The target was a lipocalin-like domain-containing protein from Bacteroidota.

Target sequence (residues cited without a prefix): MKKITKIGALALSILLTVLLWRCTDADEDHVHNTNTISQMICKAQHGASEFRGEIMEYDKNGNLVSGDFTQEEVEGGYGLVLFAISKSLENDVDLTNIYLTATVTYDEIITPSLSGRHNITGDGIIMTVKSGVGTTRQYRVRGYYE

Starting antibody Fv (heavy chain H: and light chain L:, each numbered sequentially): VH: EVQLVESGGGLVKPGGSLKLSCTASGFNFDDFNMSWVRQTPEKRLEWVAFIKRAGGNAYYPDTVKGRFTISRDNAENTLYLQMSSLKSEDTAIYYCARDAPLSLDYWGLGTTLTVSS VL: DIQMTQSPSSLSASLGGRVTITCKASQDIKKVVAWYQHKPGKGPRLLIHYASILAPGIPSRFSGSGSGRDYSFSISNLEPEDVATYYCLQTYRRRSFGAGTKLELK

Folding the sequences together gives this model.
């Protein structure tokens, strides 16, 4: 074997190691541990009105967490989203056939997809939020007329 | 229709043990947290155990911590309460309840535990 | 622990009348209170949750209100079926009940 070939292979190996190191670090910088939502909106199939849900966050012991919170405080718990719609709107806002949109802060993924129409009356639906690091939090989404 | 049916109550001596069961139907049992609540002879209601829908996380008031264990079998739609080191003050009607976090929204009819010499 | 002080312990009222029951929490519970009807031989029945939201199938003659530590529950147009014991429950932190209010008809 020629000496030039061995020297070139070593330099290329060092360069590839440096490149792989930087790629690994960049991926880790964008992975977050939060699995909460910041807002949920419902919209009837007709009309332009949107309604904001009230979000309740529970800790791993079933206690409601009030105010600002850290992910550590809510980890292992669950959430509830309530839509309280005026009874005067019951003919205009059909909670058995509603659009839902949720807002996340970082790289959270929601399953199942919220696309299409949903029935949030009765027991409502279950929505799972997965963090960038793979931890999950489940929300129950319910609506009432009041 | 949502149904919760408790069973396993009876008469036990102080220091004894008993396991209660609650069979659920008419809803997706593994979608809900569950609690046990008891009614004392004085007609007071007292929460005694909570368990998350997946199992694992359980919570108790200090009055029963270390003596009572809540568990669930989601494949059998069944909730359990294992009670040990029973005291006369544990005498009550025990209810299984669905925990919907703003309330306990469905309850069974209860099963009676009497702890007496 | 959060204590729920329920008043009164008993009530007597006429058919078609109105009654009000109160619960005072030992701390702010952010409206996380529910109200129950309990009859002998049955499980408690949820009437109201989140202070003021009627449970499914509950008639509007039942009502609830309050904030902070102070919560009220009312029954209007009293019917014979309303003879029962009523309880408040907080689920803000752990779970604790009021002592109950026994309602009787005159």
């Amino acid at each position: 074997m020629k000496k030039i070939t061995k020297i070139g292979a070593l330099a290329l190996s060092i360069l590839l190691t440096v490149l792989l190191w930087r790629c690994t670090d960049a991926d880790e910088d964008h992975v977050h541990n939060t699995n909460t939502i910041s807002q949920m909106i419902c919209k009837a199939q007709h009309g332009a009105s949107e309604f904001r849900g009230e979000i309740m966050e529970y800790d791993k012991n079933g206690n409601l967490v009030s105010g600002d919170f850290t992910q550590e405080e809510v980890e292992g718990g669950y959430g509830l989203v309530l839509f309280a719609i005026s009874k005067s709107l019951e003919n205009d806002v059909d909670l058995t056939n509603i659009y839902l949109t949720a807002t996340v802060t970082y790289d959270e993924i929601i399953t199942p997809s919220l696309s299409g129409r949903h029935n949030i009356t009765g027991d409502g639906i279950i929505m799972t939020v997965k963090s960038g690091v793979g931890t999950t939090r489940q929300y129950r989404v319910r609506g009432y007329y009041e | 229709e949502v149904q919760l049916v408790e069973s396993g109550g009876g008469l036990v001596k102080p220091g004894g043990s008993l396991k209660l069961s609650c069979t659920a139907s008419g809803f997706n049992f593994d979608d809900f947290n569950m609690s046990w609540v008891r009614q004392t002879p004085e007609k007071r209601l007292e929460w005694v155990a909570f368990i998350k829908r997946a199992g694992g996380n359980a919570y108790y008031p200090d009055t029963v911590k270390g003596r009572f264990t809540i568990s669930r079998d989601n494949a059998e739609n069944t909730l359990y309460l294992q009670m040990s080191s029973l005291k006369s003050e544990d005498t009550a009607i025990y209810y299984c309840a669905r925990d919907a976090p703003l309330s306990l929204d469905y309850w069974g009819l209860g099963t009676t535990l009497t702890v007496s010499s | 622990d959060i204590q729920m002080t329920q008043s009164p312990s008993s009530l007597s009222a006429s058919l078609g009348g109105r009654v009000t029951i109160t619960c005072k929490a030992s701390q702010d519970i952010k409206k996380v209170v529910a109200w129950y009807q309990h009859k002998p031989g049955k499980g408690p029945r949820l009437l109201i949750h989140y202070a003021s939201i009627l449970a499914p199938g509950i008639p509007s003659r039942f009502s609830g209100s309050g904030s902070g530590r102070d919560y009220s529950f009312s029954i209007s147009n009293l019917e014979p079926e309303d003879v029962a014991t009523y309880y408040c429950l907080q689920t803000y932190r752990r779970r604790s009940f009021g002592a109950g209010t026994k309602l009787e008809l005159k």

All structures and outcomes below were computed, so they are plausible predictions that no measurement has checked.

The first variant, H:D31N, was predicted to be tolerated, leaving the starting design as the running best. This CDR-H1 residue hydrogen-bonded to R140 through its backbone, which asparagine did just as aspartate had. The negative charge apparently mattered little, despite the neighbouring arginine.

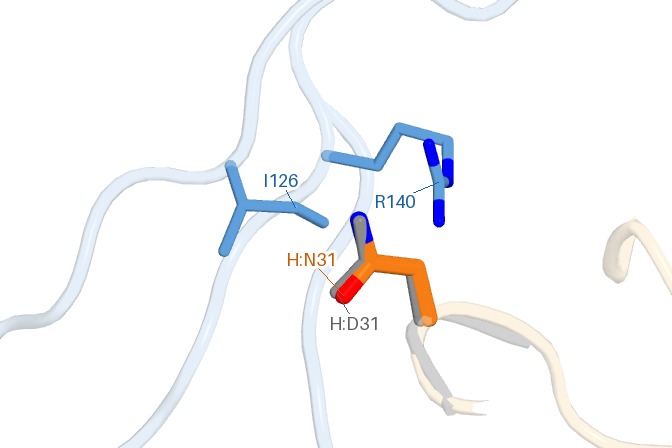
H:D31N is shown beside I126 and R140, with the old side chain gray, the new one orange and target residues blue. Throughout, dashed lines are the polar contacts of just the one model drawn; the text goes by what most predictions agree on, which may be fewer bonds.

L:Y92K, in CDR-L3, was a predicted gain and became the running best. Lysine gave up the tyrosine's hydrogen bond to S66 but kept both the backbone pairing and the packing with L64. Elsewhere, H:Y59 gained hydrogen bonds to the backbone of N61 and G62, while H:N33 and H:F50 lost some packing. The lysine's own contacts did not explain the gain, which may have been indirect.

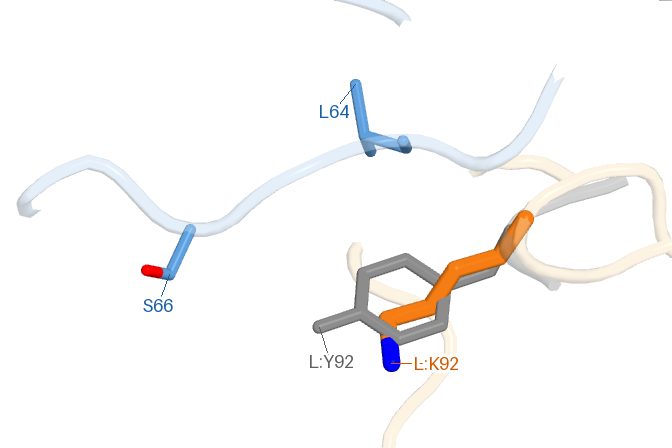
L:Y92K is shown with target residues L64 and S66.

H:F50M, in CDR-H2, ranked worse and was dropped. In the running best, the phenylalanine rested against Y78, whereas methionine only grazed Y78 and G62. H:Y59 also lost its new hydrogen bonds. A rigid ring may have supported this region better than a flexible chain could.

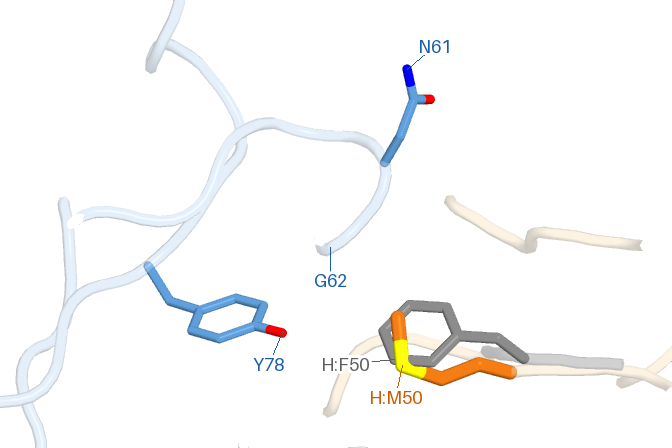
H:F50M is shown near N61, G62 and Y78.

H:A100M, in CDR-H3, was predicted to be advantageous and was carried forward. Alanine had made no lasting contact, but methionine reached R140 and R142 on a target strand. Arginine has a hydrocarbon stem that can accept nonpolar packing, so filling this space probably helped. Hydrogen bonds also shifted elsewhere: H:Y59 traded N61 and G62 for Y78, and the L:T91 backbone engaged Y58.

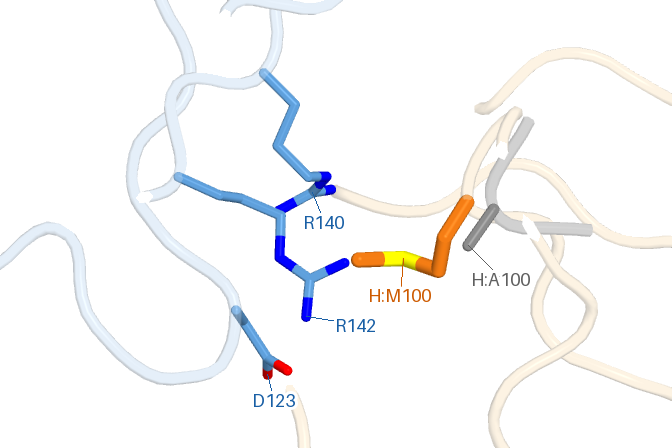
H:A100M is shown with D123, R140 and R142.

H:D31N + H:P101D + L:S52R ranked better, and all three replacements entered the running best. H:N31 retained the backbone bond to R140. In CDR-H3, H:D101 lay against Y58 and Y78 as proline had, and added a hydrogen bond to Y78, which also gained one from H:N33. In CDR-L2, L:R52 formed a salt bridge with E146, where serine had no stable partner. These new polar contacts were plausible sources of the gain, but no single replacement could be credited.

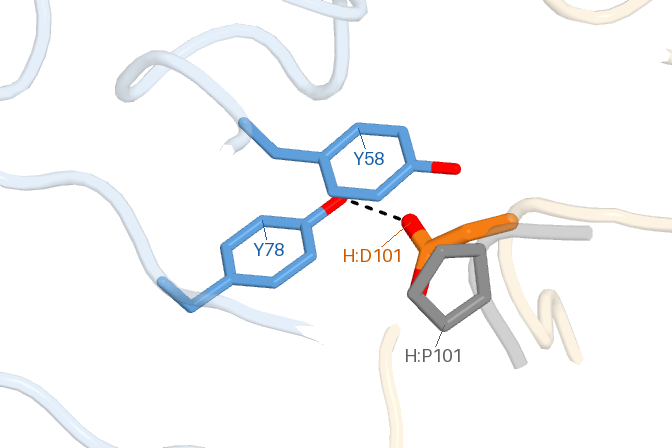
H:P101D is shown beside Y58 and Y78.

H:R98F was a predicted loss, so arginine stayed. At the base of CDR-H3, it had formed a salt bridge with D123, while phenylalanine found no consistent contact with the target. An uncharged ring cannot replace an ion pair, which probably accounted for the result.

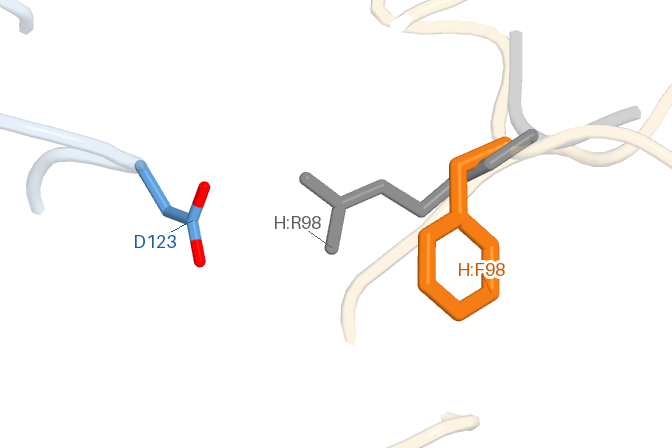
H:R98F is shown with target residue D123.

L:R95H was predicted to be damaging and was set aside. The CDR-L3 arginine had hydrogen-bonded to the backbone of G62 in a target loop. Histidine made no lasting contact, presumably because it was too short, and new packing of L:R93 against N63 did not compensate.

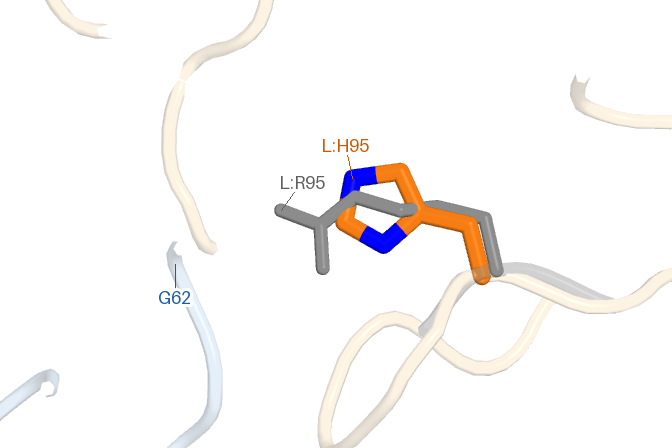
L:R95H is shown near target residue G62.

L:Y50V ranked below the running best. The CDR-L2 tyrosine had hydrogen-bonded to E54 and packed against L82, whereas valine merely brushed L82 and Y144. Several heavy-chain contacts also rearranged. This partly acidic, partly nonpolar patch seemed to suit a side chain offering both a hydroxyl and a ring.

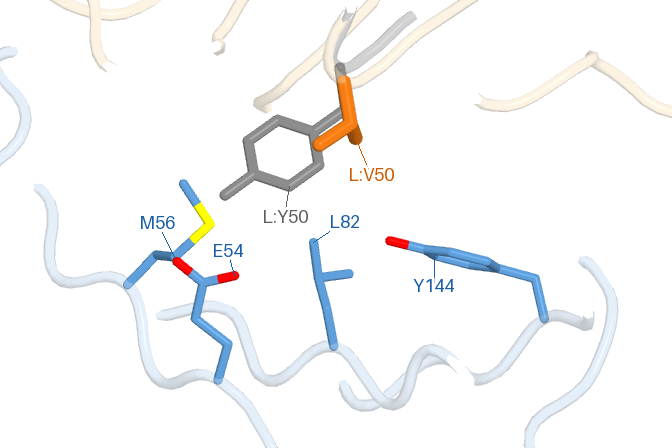
L:Y50V is shown among E54, M56, L82 and Y144.

H:Y59K, in CDR-H2, produced a large predicted loss and was discarded. Lysine still lay against N61, as tyrosine had, so the direct contact did not explain the size of the effect. Nearby, H:R53 lost its packing with Y78, and H:N57 lost its hydrogen bond to the K60 backbone. The ring may have helped hold CDR-H2 in position.

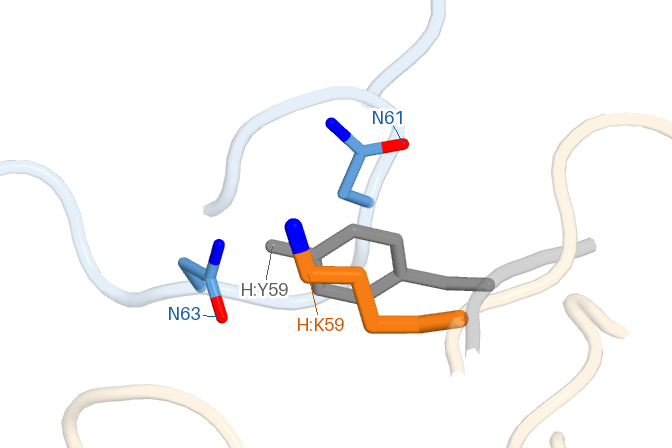
H:Y59K is shown with N61 and N63.

H:F50L + H:L102M + L:R93M ranked far worse, and none of the replacements was kept. H:L50 lacked the phenylalanine's contacts with N61 and G62. H:M102 preserved packing with M56, L80 and L82, and L:M93 settled against N63, which arginine had only skimmed. Meanwhile, H:N33 and H:R53 lost contacts with Y78. Removing the ring was a reasonable suspect given H:F50M, although this variant could not separate the effects.

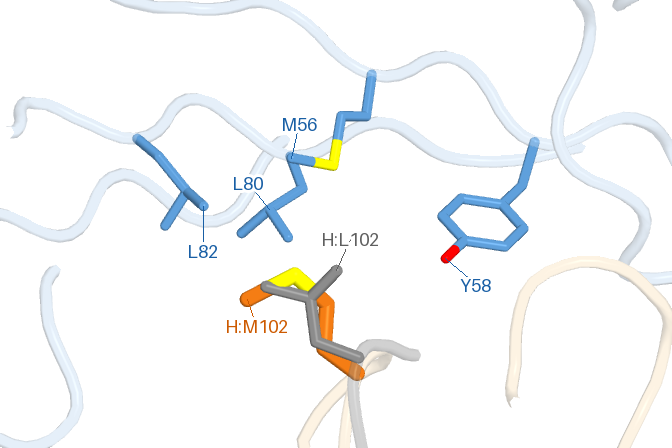
H:L102M, one part of the combination, is shown with M56, Y58, L80 and L82.

H:A54G was predicted to be neutral, and the running best kept its alanine. Neither residue made sustained contact with the target from this CDR-H2 position, so the methyl group apparently contributed little to the interface.

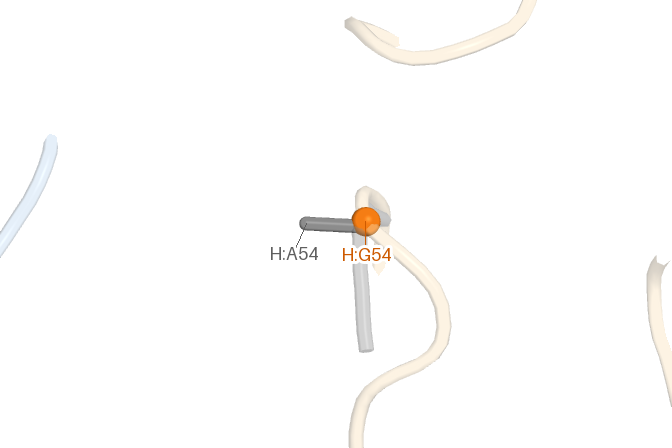
H:A54G is shown with no target residue close enough to draw.

H:F50W was predicted to be tolerated, without displacing the running best. Tryptophan kept the packing with N61 and G62 and extended it to K60 and Y78, while H:N57 stopped packing against K60. Read alongside the methionine and leucine variants, this suggested a preference for an aromatic ring, with no added benefit from a larger one.

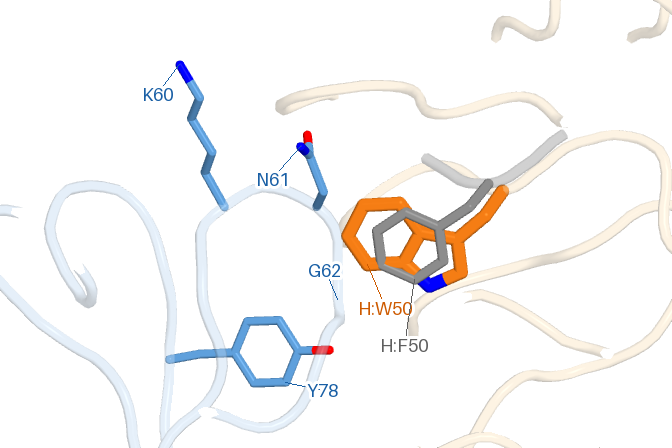
H:F50W is shown beside K60, N61, G62 and Y78.

H:K52Y, in CDR-H2, was a predicted loss and was not retained. Both side chains packed against Y78, but tyrosine hydrogen-bonded to Q138 instead of the G76 backbone. Although H:N57 took over bonding to G76, H:N33 lost its bond to Y78 and H:F50 lost its packing with N61 and G62. The bulkier residue may have disturbed its neighbours.

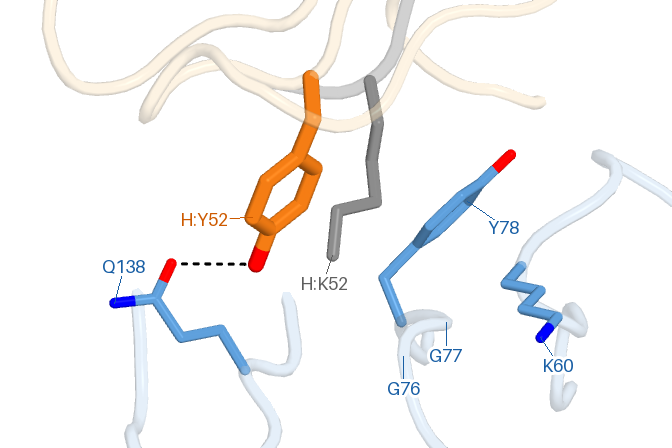
H:K52Y is shown among K60, G76, G77, Y78 and Q138.

H:F32L + H:R53K + H:R98V was predicted to be damaging, leaving the running best unchanged. In CDR-H1, H:L32 scarcely reached D123 and R140, against which phenylalanine had packed. H:K53 still hydrogen-bonded to the Q138 side chain but lacked arginine's bond to that residue's backbone and its packing with Y78. H:V98 lost the salt bridge to D123, while a new one appeared between H:D105 and R142. The result agreed with H:R98F, but any of the replacements could have contributed.

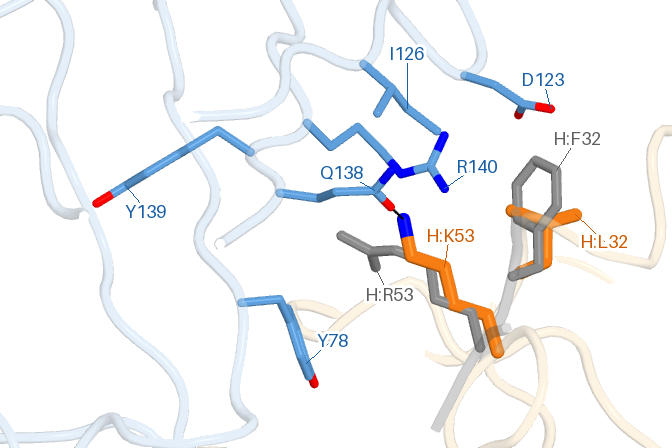
H:R53K and H:F32L are shown with Y78, D123, I126, Q138, Y139 and R140.

L:V32L, in CDR-L1, ranked about level with the running best and was not adopted. Valine had made only glancing contact with M56 and L64, and the longer leucine packed against L64. Elsewhere, H:N57 lost its bond to the K60 backbone, which may have offset any benefit.

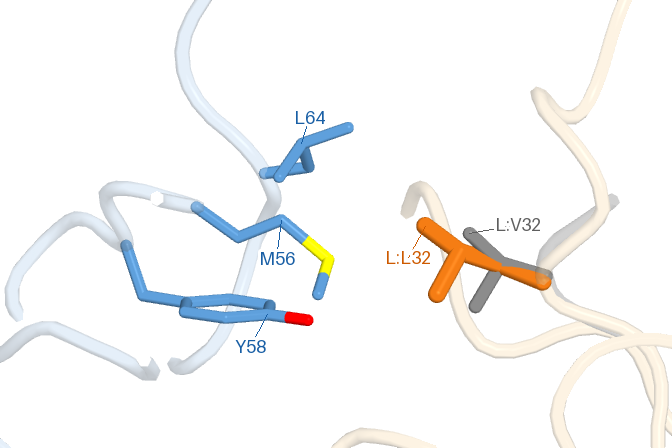
L:V32L is shown near M56, Y58 and L64.

H:L102M on its own ranked worse, so leucine remained. Both side chains met M56, L80 and L82, but with methionine, H:N33 and H:R53 lost contacts with Y78, as they had in the earlier combination. Branched leucine may have seated CDR-H3 more precisely on this nonpolar patch than the more flexible methionine.

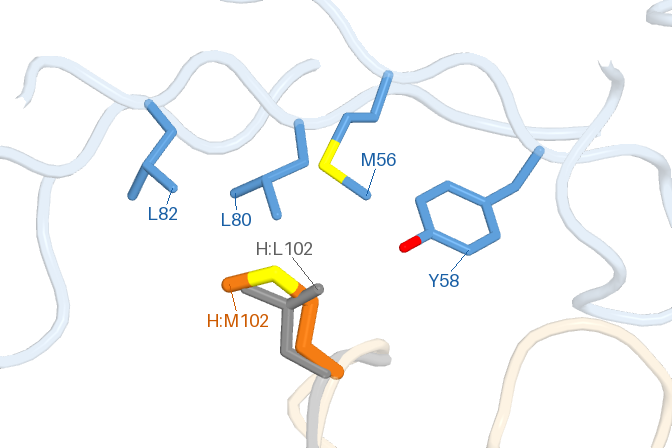
H:L102M is shown against M56, Y58, L80 and L82.

The best design overall carried H:D31N + H:A100M + H:P101D + L:S52R + L:Y92K. It ranked far better than the starting design, and its interface was predicted with confidence.

Final sequence: VH: EVQLVESGGGLVKPGGSLKLSCTASGFNFDNFNMSWVRQTPEKRLEWVAFIKRAGGNAYYPDTVKGRFTISRDNAENTLYLQMSSLKSEDTAIYYCARDMDLSLDYWGLGTTLTVSS VL: DIQMTQSPSSLSASLGGRVTITCKASQDIKKVVAWYQHKPGKGPRLLIHYARILAPGIPSRFSGSGSGRDYSFSISNLEPEDVATYYCLQTKRRRSFGAGTKLELK

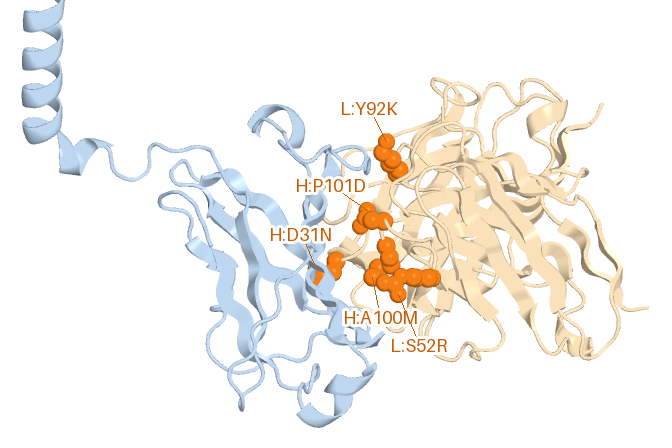
The whole final complex is shown with the target pale blue, the binder pale orange and the side chains that differ from the start as orange spheres.

Across the target's strands, the predictions favored leucine at H:102 against M56, L80 and L82, methionine at H:100 against R140, and tyrosine at L:50 serving both E54 and L82. They favored arginine at H:98 opposite D123. Arginine at L:52 opposite E146 and aspartate at H:101 bonded to Y78 were supported only as part of a combination, as was keeping H:F32 and H:R53.

Along the target loop from K60 to L64, the predictions favored an aromatic ring at H:50, tyrosine at H:59, a long hydrogen-bond donor such as arginine at L:95, and lysine at L:92 with its backbone paired to L64. Beside G76 and Y78, lysine was preferred to tyrosine at H:52. The changes to avoid were removing the rings at H:50, H:59 or L:50, breaking the salt bridge to D123, and shortening the reach to G62. Even replacements that kept their own contacts could be predicted losses, often when neighbouring contacts with Y78 gave way.